Editing a minibinder against the anti-sigma B factor antagonist

The target was the anti-sigma B factor antagonist of Butyrivibrio fibrisolvens.

Target sequence: MLTIDKTIDNKNGLFKLEGRLDTNTSRDLSAAFEETLPQLDTLTLDFEKLDYISSAGLRVILFAINTMEDKSQKVKVLHANDSIVEVLELTGFADDLDLE

Starting binder: NSSSSLEEELEEIEERLERLNEYAEKKIIDDEEFYKLFKEIKKELKKLIKEADEEDEEQYEIILEMYDELLQMIVKYVYEKKKQ

Structure prediction before any mutation:
Amino acid sequence: MLTIDKTIDNKNGLFKLEGRLDTNTSRDLSAAFEETLPQLDTLTLDFEKLDYISSAGLRVILFAINTMEDKSQKVKVLHANDSIVEVLELTGFADDLDLE
Amino acid sequence: NSSSSLEEELEEIEERLERLNEYAEKKIIDDEEFYKLFKEIKKELKKLIKEADEEDEEQYEIILEMYDELLQMIVKYVYEKKKQ
Repeated sequence: MLTIDKTIDNKNGLFKLEGRLDTNTSRDLSAAFEETLPQLDTLTLDFEKLDYISSAGLRVILFAINTMEDKSQKVKVLHANDSIVEVLELTGFADDLDLE
Repeated sequence: NSSSSLEEELEEIEERLERLNEYAEKKIIDDEEFYKLFKEIKKELKKLIKEADEEDEEQYEIILEMYDELLQMIVKYVYEKKKQ
């Protein structure tokens, strides 16, 4: 199960994710990104309550990375747990993200 | 049509993915060698993703499927380490 809590303030988007970003729930995040990212100047993803990210979830993050790169912006990622940080670092996504 | 050249590159990458997965499952290689091989494959796929964005949706999907296979391996690899 994944809960997506999005907030947009002056074209700055914040997506707070809670639960698991797996094959099924990745579709929900993908749909939210397709609706929202075109109107944003910046994107921040808060992973504080995100327990797990699958390969499908990483694919959705890649989509966000590519979308914001067209706007000359890095996607910011907050509070990822140790396992998710390790996945992002080993996959090289950390190089394409602003991890805080 | 350049799709046959890309097809040859993708076939080579698929073989390397299968080999990497086999080596990791059988514990034939250590973490350092796994990471080295993983990074080499990732670099090639990342290059192809950039090229496909300019050419062809079908090619893009094939490359993303292979990138997904690579990502599945690293997620599995990290998860198995955490069980210890």

All structures, and all judgments of whether an edit strengthened, weakened or preserved binding, were computed rather than measured.

Mutant 1. K82R was predicted to bind on par with the starting binder. On binder helix 3, K82 had rested against target S83 and hydrogen-bonded to it. The longer arginine did the same, and added packing and a backbone hydrogen bond at target D82 and a salt bridge to target E86. These polar contacts may have done little more than replace contacts with water. The starting binder remained the working design.

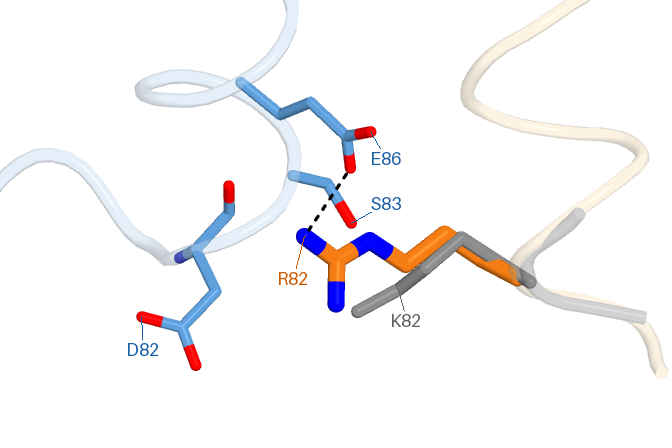
K82R beside target D82, S83 and E86, with the old side chain in gray, the new one in orange and the target's residues in blue. The close-ups each come from a single predicted structure, whose polar contacts are dashed; the text goes by what most predictions agree on, which may be fewer bonds.

Mutant 2. In complex with the target, A24V/L64M/D68T was predicted to bind more favorably than the working design. On helix 3, D68 had only grazed target S55 and R59, whereas T68 hydrogen-bonded to R59. M64 brushed the same arginine, where L64 had made no lasting contact, and position 24 on helix 1 stayed clear of the target. Binder K42 also gained a hydrogen bond to the backbone of target T91. The threonine hydroxyl was a plausible source of the gain, though it was not tested alone. All three edits were carried forward.

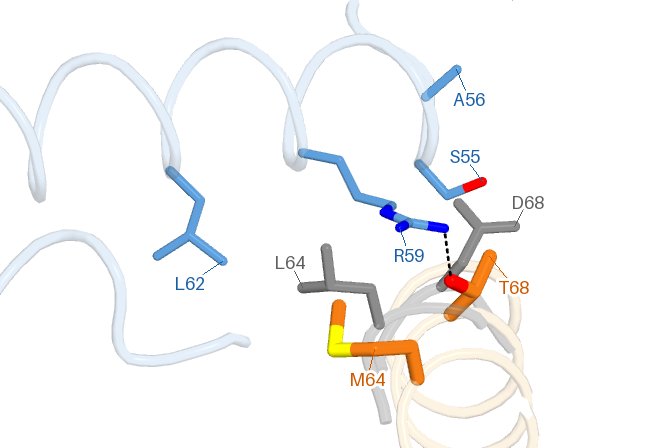
D68T and L64M with target S55, A56, R59 and L62.

Mutant 3. Applied to the updated binder, K82R was predicted to be neutral for binding. Arginine again retained the lysine's contacts with target S83 and extended to target D82 and E86. As before, a richer polar network brought no evident advantage, and K82 stayed.

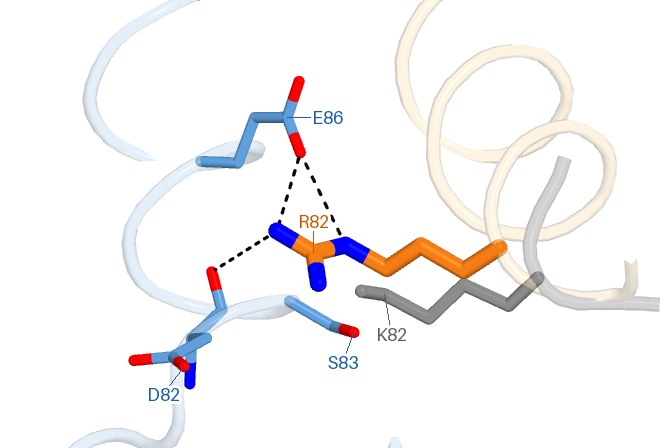
K82R with target D82, S83 and E86.

Mutant 4. K42L behaved as an improved binder in the model. On helix 2, K42 had packed against target T91 and hydrogen-bonded to its backbone. Leucine kept only the packing, and binder F38 and I74 lost their contacts with T91. The gain therefore did not come from added contacts. Perhaps a nonpolar side chain could sit against the threonine's methyl group without the cost of partly burying a charge. This mutant became the working design.

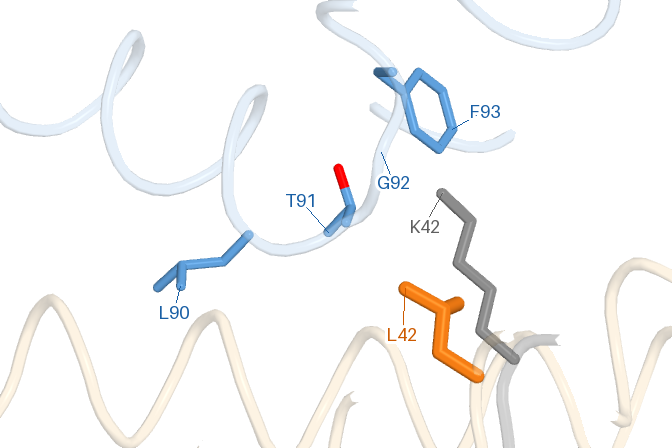
K42L with target L90, T91, G92 and F93.

Mutant 5. With K46R/Y67L/Y79I in place, the binder was predicted to underperform the working design. R46 on helix 2 reached target L62 and formed a salt bridge with target D96, while L67 on helix 3 packed against target R59 and L62. Both replaced residues with only glancing contacts. However, Y79 had lain against target Y52 and S83, and I79 scarcely reached Y52. Binder F38 regained target T91, but L71 lost it, and V75 lost target S54. Giving up the broad aromatic ring at 79 may have outweighed the gains, but the edits could not be separated. None was kept.

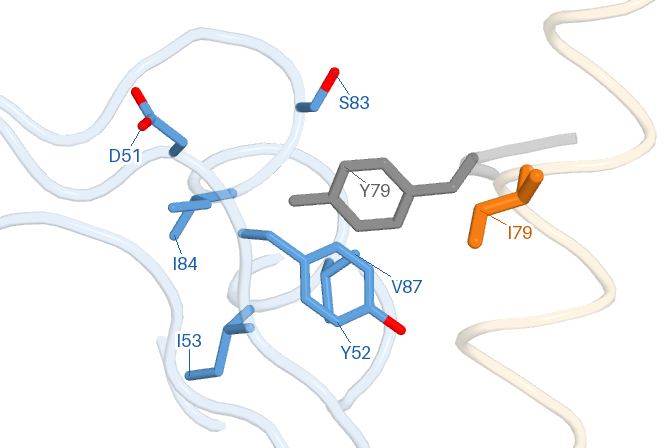
Y79I with target D51, Y52, I53, S83, I84 and V87.

Mutant 6. L71V was predicted to bind far more loosely than the working design. From the middle of helix 3, L71 had packed against target S55, L58 and T91. With valine, the binder could not be placed reliably on the target, so no new contacts could be read. Valine is shorter, branches next to the backbone and favors helices less, and it probably could not fill the space that leucine occupied. L71 was retained.

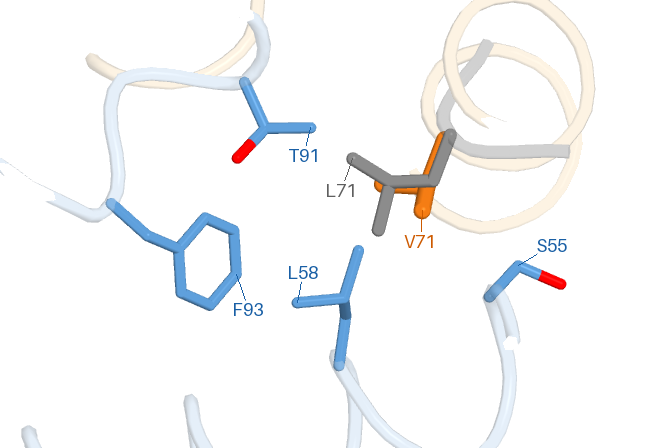
L71V with target S55, L58, T91 and F93.

Mutant 7. The I74A variant was computed to bind far more favorably than the working design. Alanine at this helix 3 position still packed against target L90, as isoleucine had. The new contacts came from binder helix 2: F34 met target L90, Y35 packed against target E86, and K39 hydrogen-bonded to the backbone of target E89. The isoleucine had probably acted as a spacer, and trimming it let the neighboring helix settle closer to the target. I74A was carried forward.

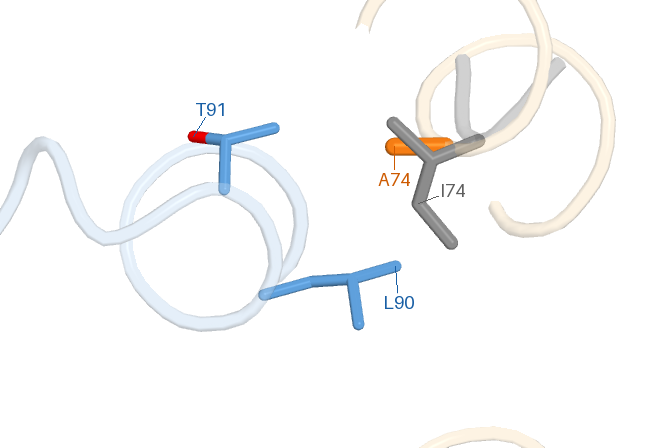
I74A with target L90 and T91.

Mutant 8. L71V/V75T/Y79L was predicted to be highly detrimental to binding. Along helix 3, L71 had contacted target S55, L58, R59 and T91, V75 had contacted target Y52 and S54, and Y79 had contacted target Y52 and S83. The mutant gave no trustworthy bound arrangement. Since L71V alone had done the same, this said little about the polar threonine at 75 or the leucine at 79. The working design was unchanged.

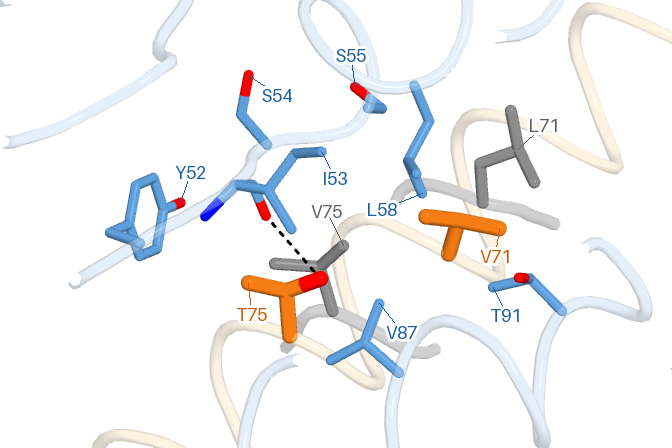
L71V and V75T with target Y52, I53, S54, S55, L58, V87 and T91.

Mutant 9. F34Q was modelled as a compromised binder. The F34 ring on helix 2 had packed against target L90, whereas glutamine made no persistent contact. Binder Y35 lost its packing and hydrogen bond with target E86, and L71 lost target R59. Binder K46 gained polar contacts with target G92 and D96, and T68 packed against R59, but these did not compensate. A polar amide was probably a poor cover for the target's leucine, and F34 stayed.

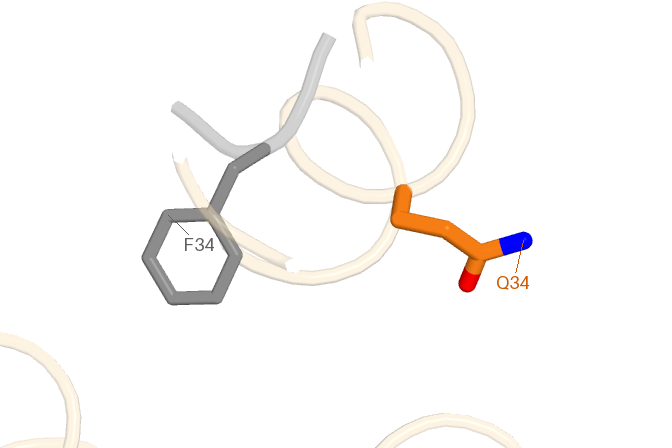
F34Q, with the old binder laid onto the new pose and no target residue close enough to be drawn.

Mutant 10. Carrying F38I/T68Y/Y79H, the binder appeared in the predictions to fall short of the working design. I38 still packed against target L90, as F38 had. Y68 traded the threonine's hydrogen bond to target R59 for packing, and H79 kept target Y52 but lost target S83. Binder L71 gained target F93 while losing S55 and R59, and Q72 also lost S55. The bulky tyrosine may have nudged helix 3 away from the target, although no edit was isolated. All three were dropped.

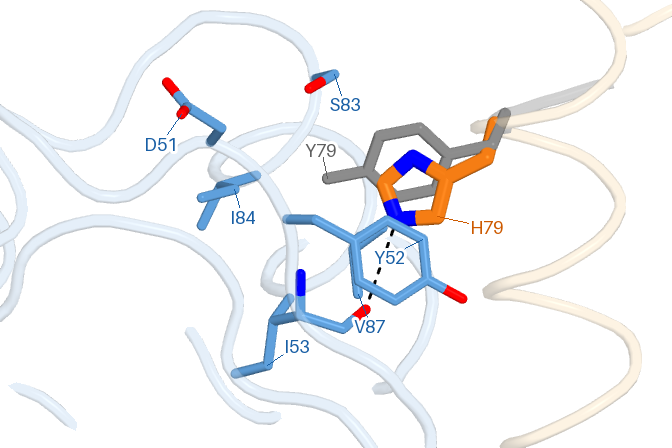
Y79H with target D51, Y52, I53, S83, I84 and V87.

Mutant 11. L42V/Q59L/K83A was predicted to bind more tightly than the working design. V42 packed against target T91, as leucine had, while binder positions 59 and 83 made no lasting target contact before or after. Binder K46 gained a hydrogen bond to the backbone of target G92 and a salt bridge with target D96, and Y67 hydrogen-bonded to the T91 backbone. Binder K39 lost its hydrogen bond to target E89. The smaller valine may have let this loop region of the target approach, though the other edits could have acted through the binder's fold. The set was carried forward.

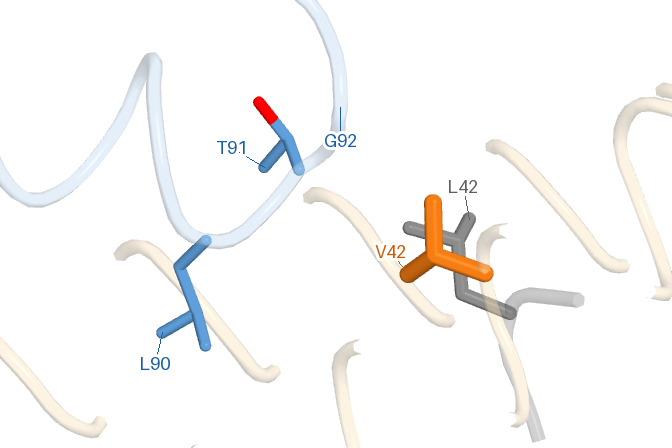
L42V with target L90, T91 and G92.

Mutant 12. From simulations of the complex, V42L/I62T/K82R was expected to bind about as favorably as the working design. L42 still packed against target T91, but the polar contacts just gained by binder K46 and Y67 disappeared, and the K39 hydrogen bond returned. Binder position 62 stayed off the interface. R82 again reached target D82 and E86, this time without the hydrogen bond to S83, and binder D31 came near the like-charged E86. Gains and losses may have cancelled, so valine's advantage over leucine remained uncertain. None of the edits was adopted.

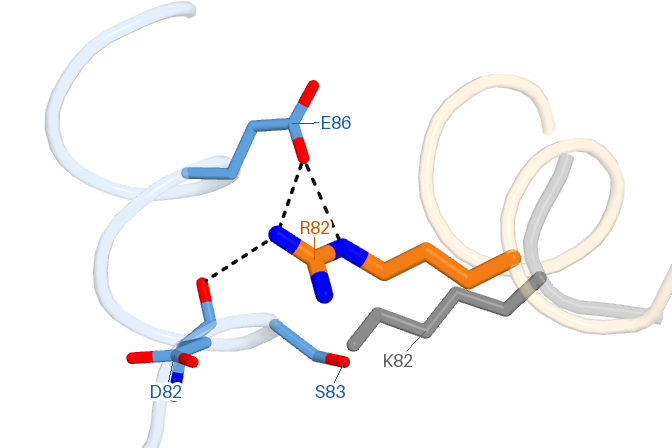
K82R with target D82, S83 and E86.

Mutant 13. E11A was predicted to be neutral for binding. Neither glutamate nor alanine at this helix 1 position made a lasting contact with the target. Both suit a helix, and the lost charge seemed unimportant away from the interface. E11 stayed.

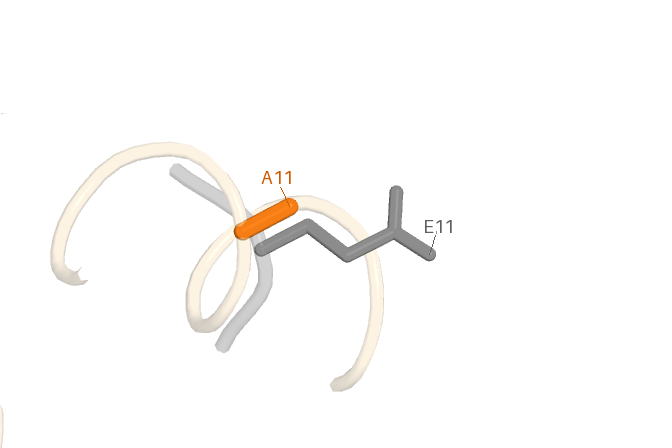
E11A, with no target residue close enough to be drawn.

Mutant 14. Y77H behaved in the model as the equal of the working design. Y77 on helix 3 had not engaged the target, and histidine only skimmed target L90. That touch was probably too light to matter, and Y77 was retained.

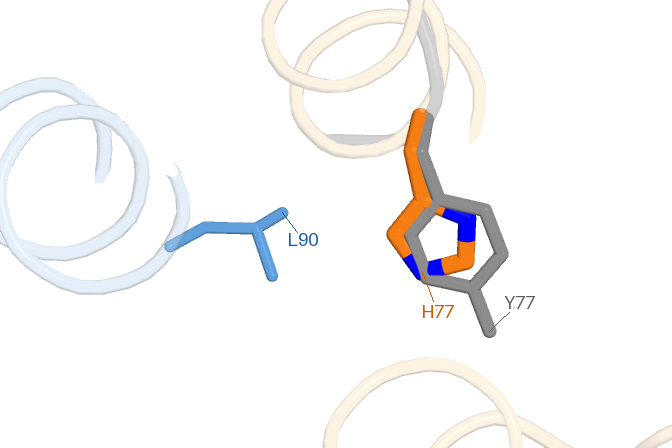
Y77H with target L90.

Mutant 15. With F38W in place, the binder was predicted to trail the working design. Tryptophan kept the phenylalanine's packing against target L90 and added a hydrogen bond to its backbone, and binder Y77 also met L90. However, binder F34 and K39 lost L90, and Y35 lost its packing against target E86. The larger ring seemed to crowd its neighbors on helix 2 away from the target. F38 stayed.

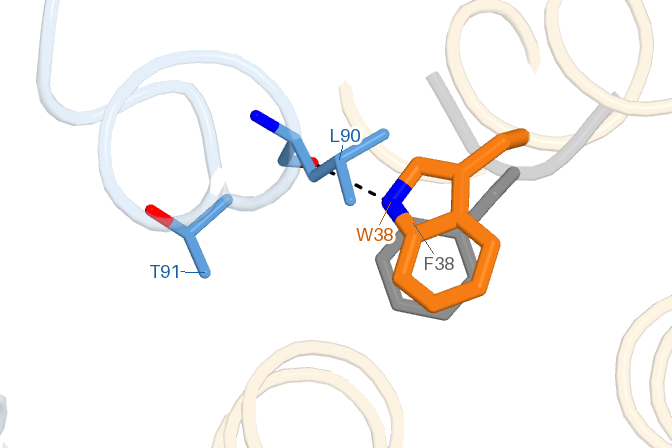
F38W with target L90 and T91.

Mutant 16. Y35L/L71Y/Y79V was predicted to bind far more weakly than the working design. Y35 had hydrogen-bonded to target E86 and packed against E86 and L90, but leucine only grazed L90. Y71 kept target S55 and L58, gave up R59, T91 and F93, and reached I53, S54 and V87, with a hydrogen bond to the I53 backbone. V79 lost the tyrosine's contacts with target Y52 and S83. Binder F34, K39 and Q72 also lost contacts, despite new ones from K46, E61 and M64. The interface had apparently shifted, and the loss could not be assigned to one edit. The mutant was set aside.

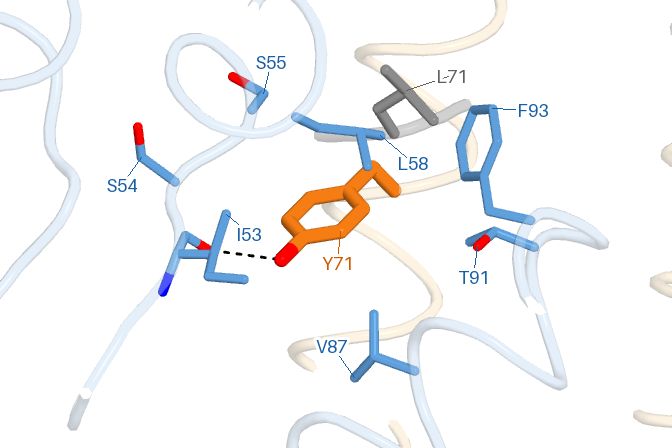
L71Y with target I53, S54, S55, L58, V87, T91 and F93.

The best design overall was mutant 11, which carried A24V/K42V/Q59L/L64M/D68T/I74A/K83A relative to the start. It was predicted to bind far better than the starting binder, with a confidently modelled interface.

Final binder: NSSSSLEEELEEIEERLERLNEYVEKKIIDDEEFYKLFKEIVKELKKLIKEADEEDEELYEIIMEMYTELLQMAVKYVYEKKAQ

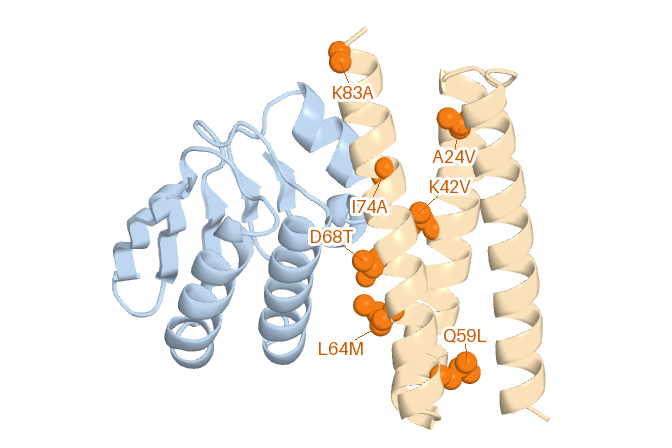
The whole final complex, with the target in pale blue, the binder in pale orange and the side chains that differ from the start as orange spheres.

The predictions favored close, mostly nonpolar packing by binder helices 2 and 3. Leucine at binder position 71 anchored the interface against target S55, L58, R59, T91 and F93. Target L90 was best covered by binder F34, Y35, F38 and K39, with a small alanine at 74 apparently making room. Target T91 favored valine or leucine over lysine at binder position 42. Binder V75, V78 and Y79 covered the surface formed by target Y52, S54, S83 and V87, though their separate contributions were not isolated.

Polar contacts bordered this packing in the best design: binder T68 met target R59, Y35 and K81 met target E86, K82 met target S83, and K46 and Y67 met the target's T91, G92 and D96 region. The predictions argued against shortening L71, making position 34 polar, and adding bulk at 38 or 74. Every mutant that replaced Y79 also fared worse, though always alongside other edits. Extra polar contacts, as with R82 and W38, brought no predicted gain, and seemed to matter less than a close fit around target L90 and T91.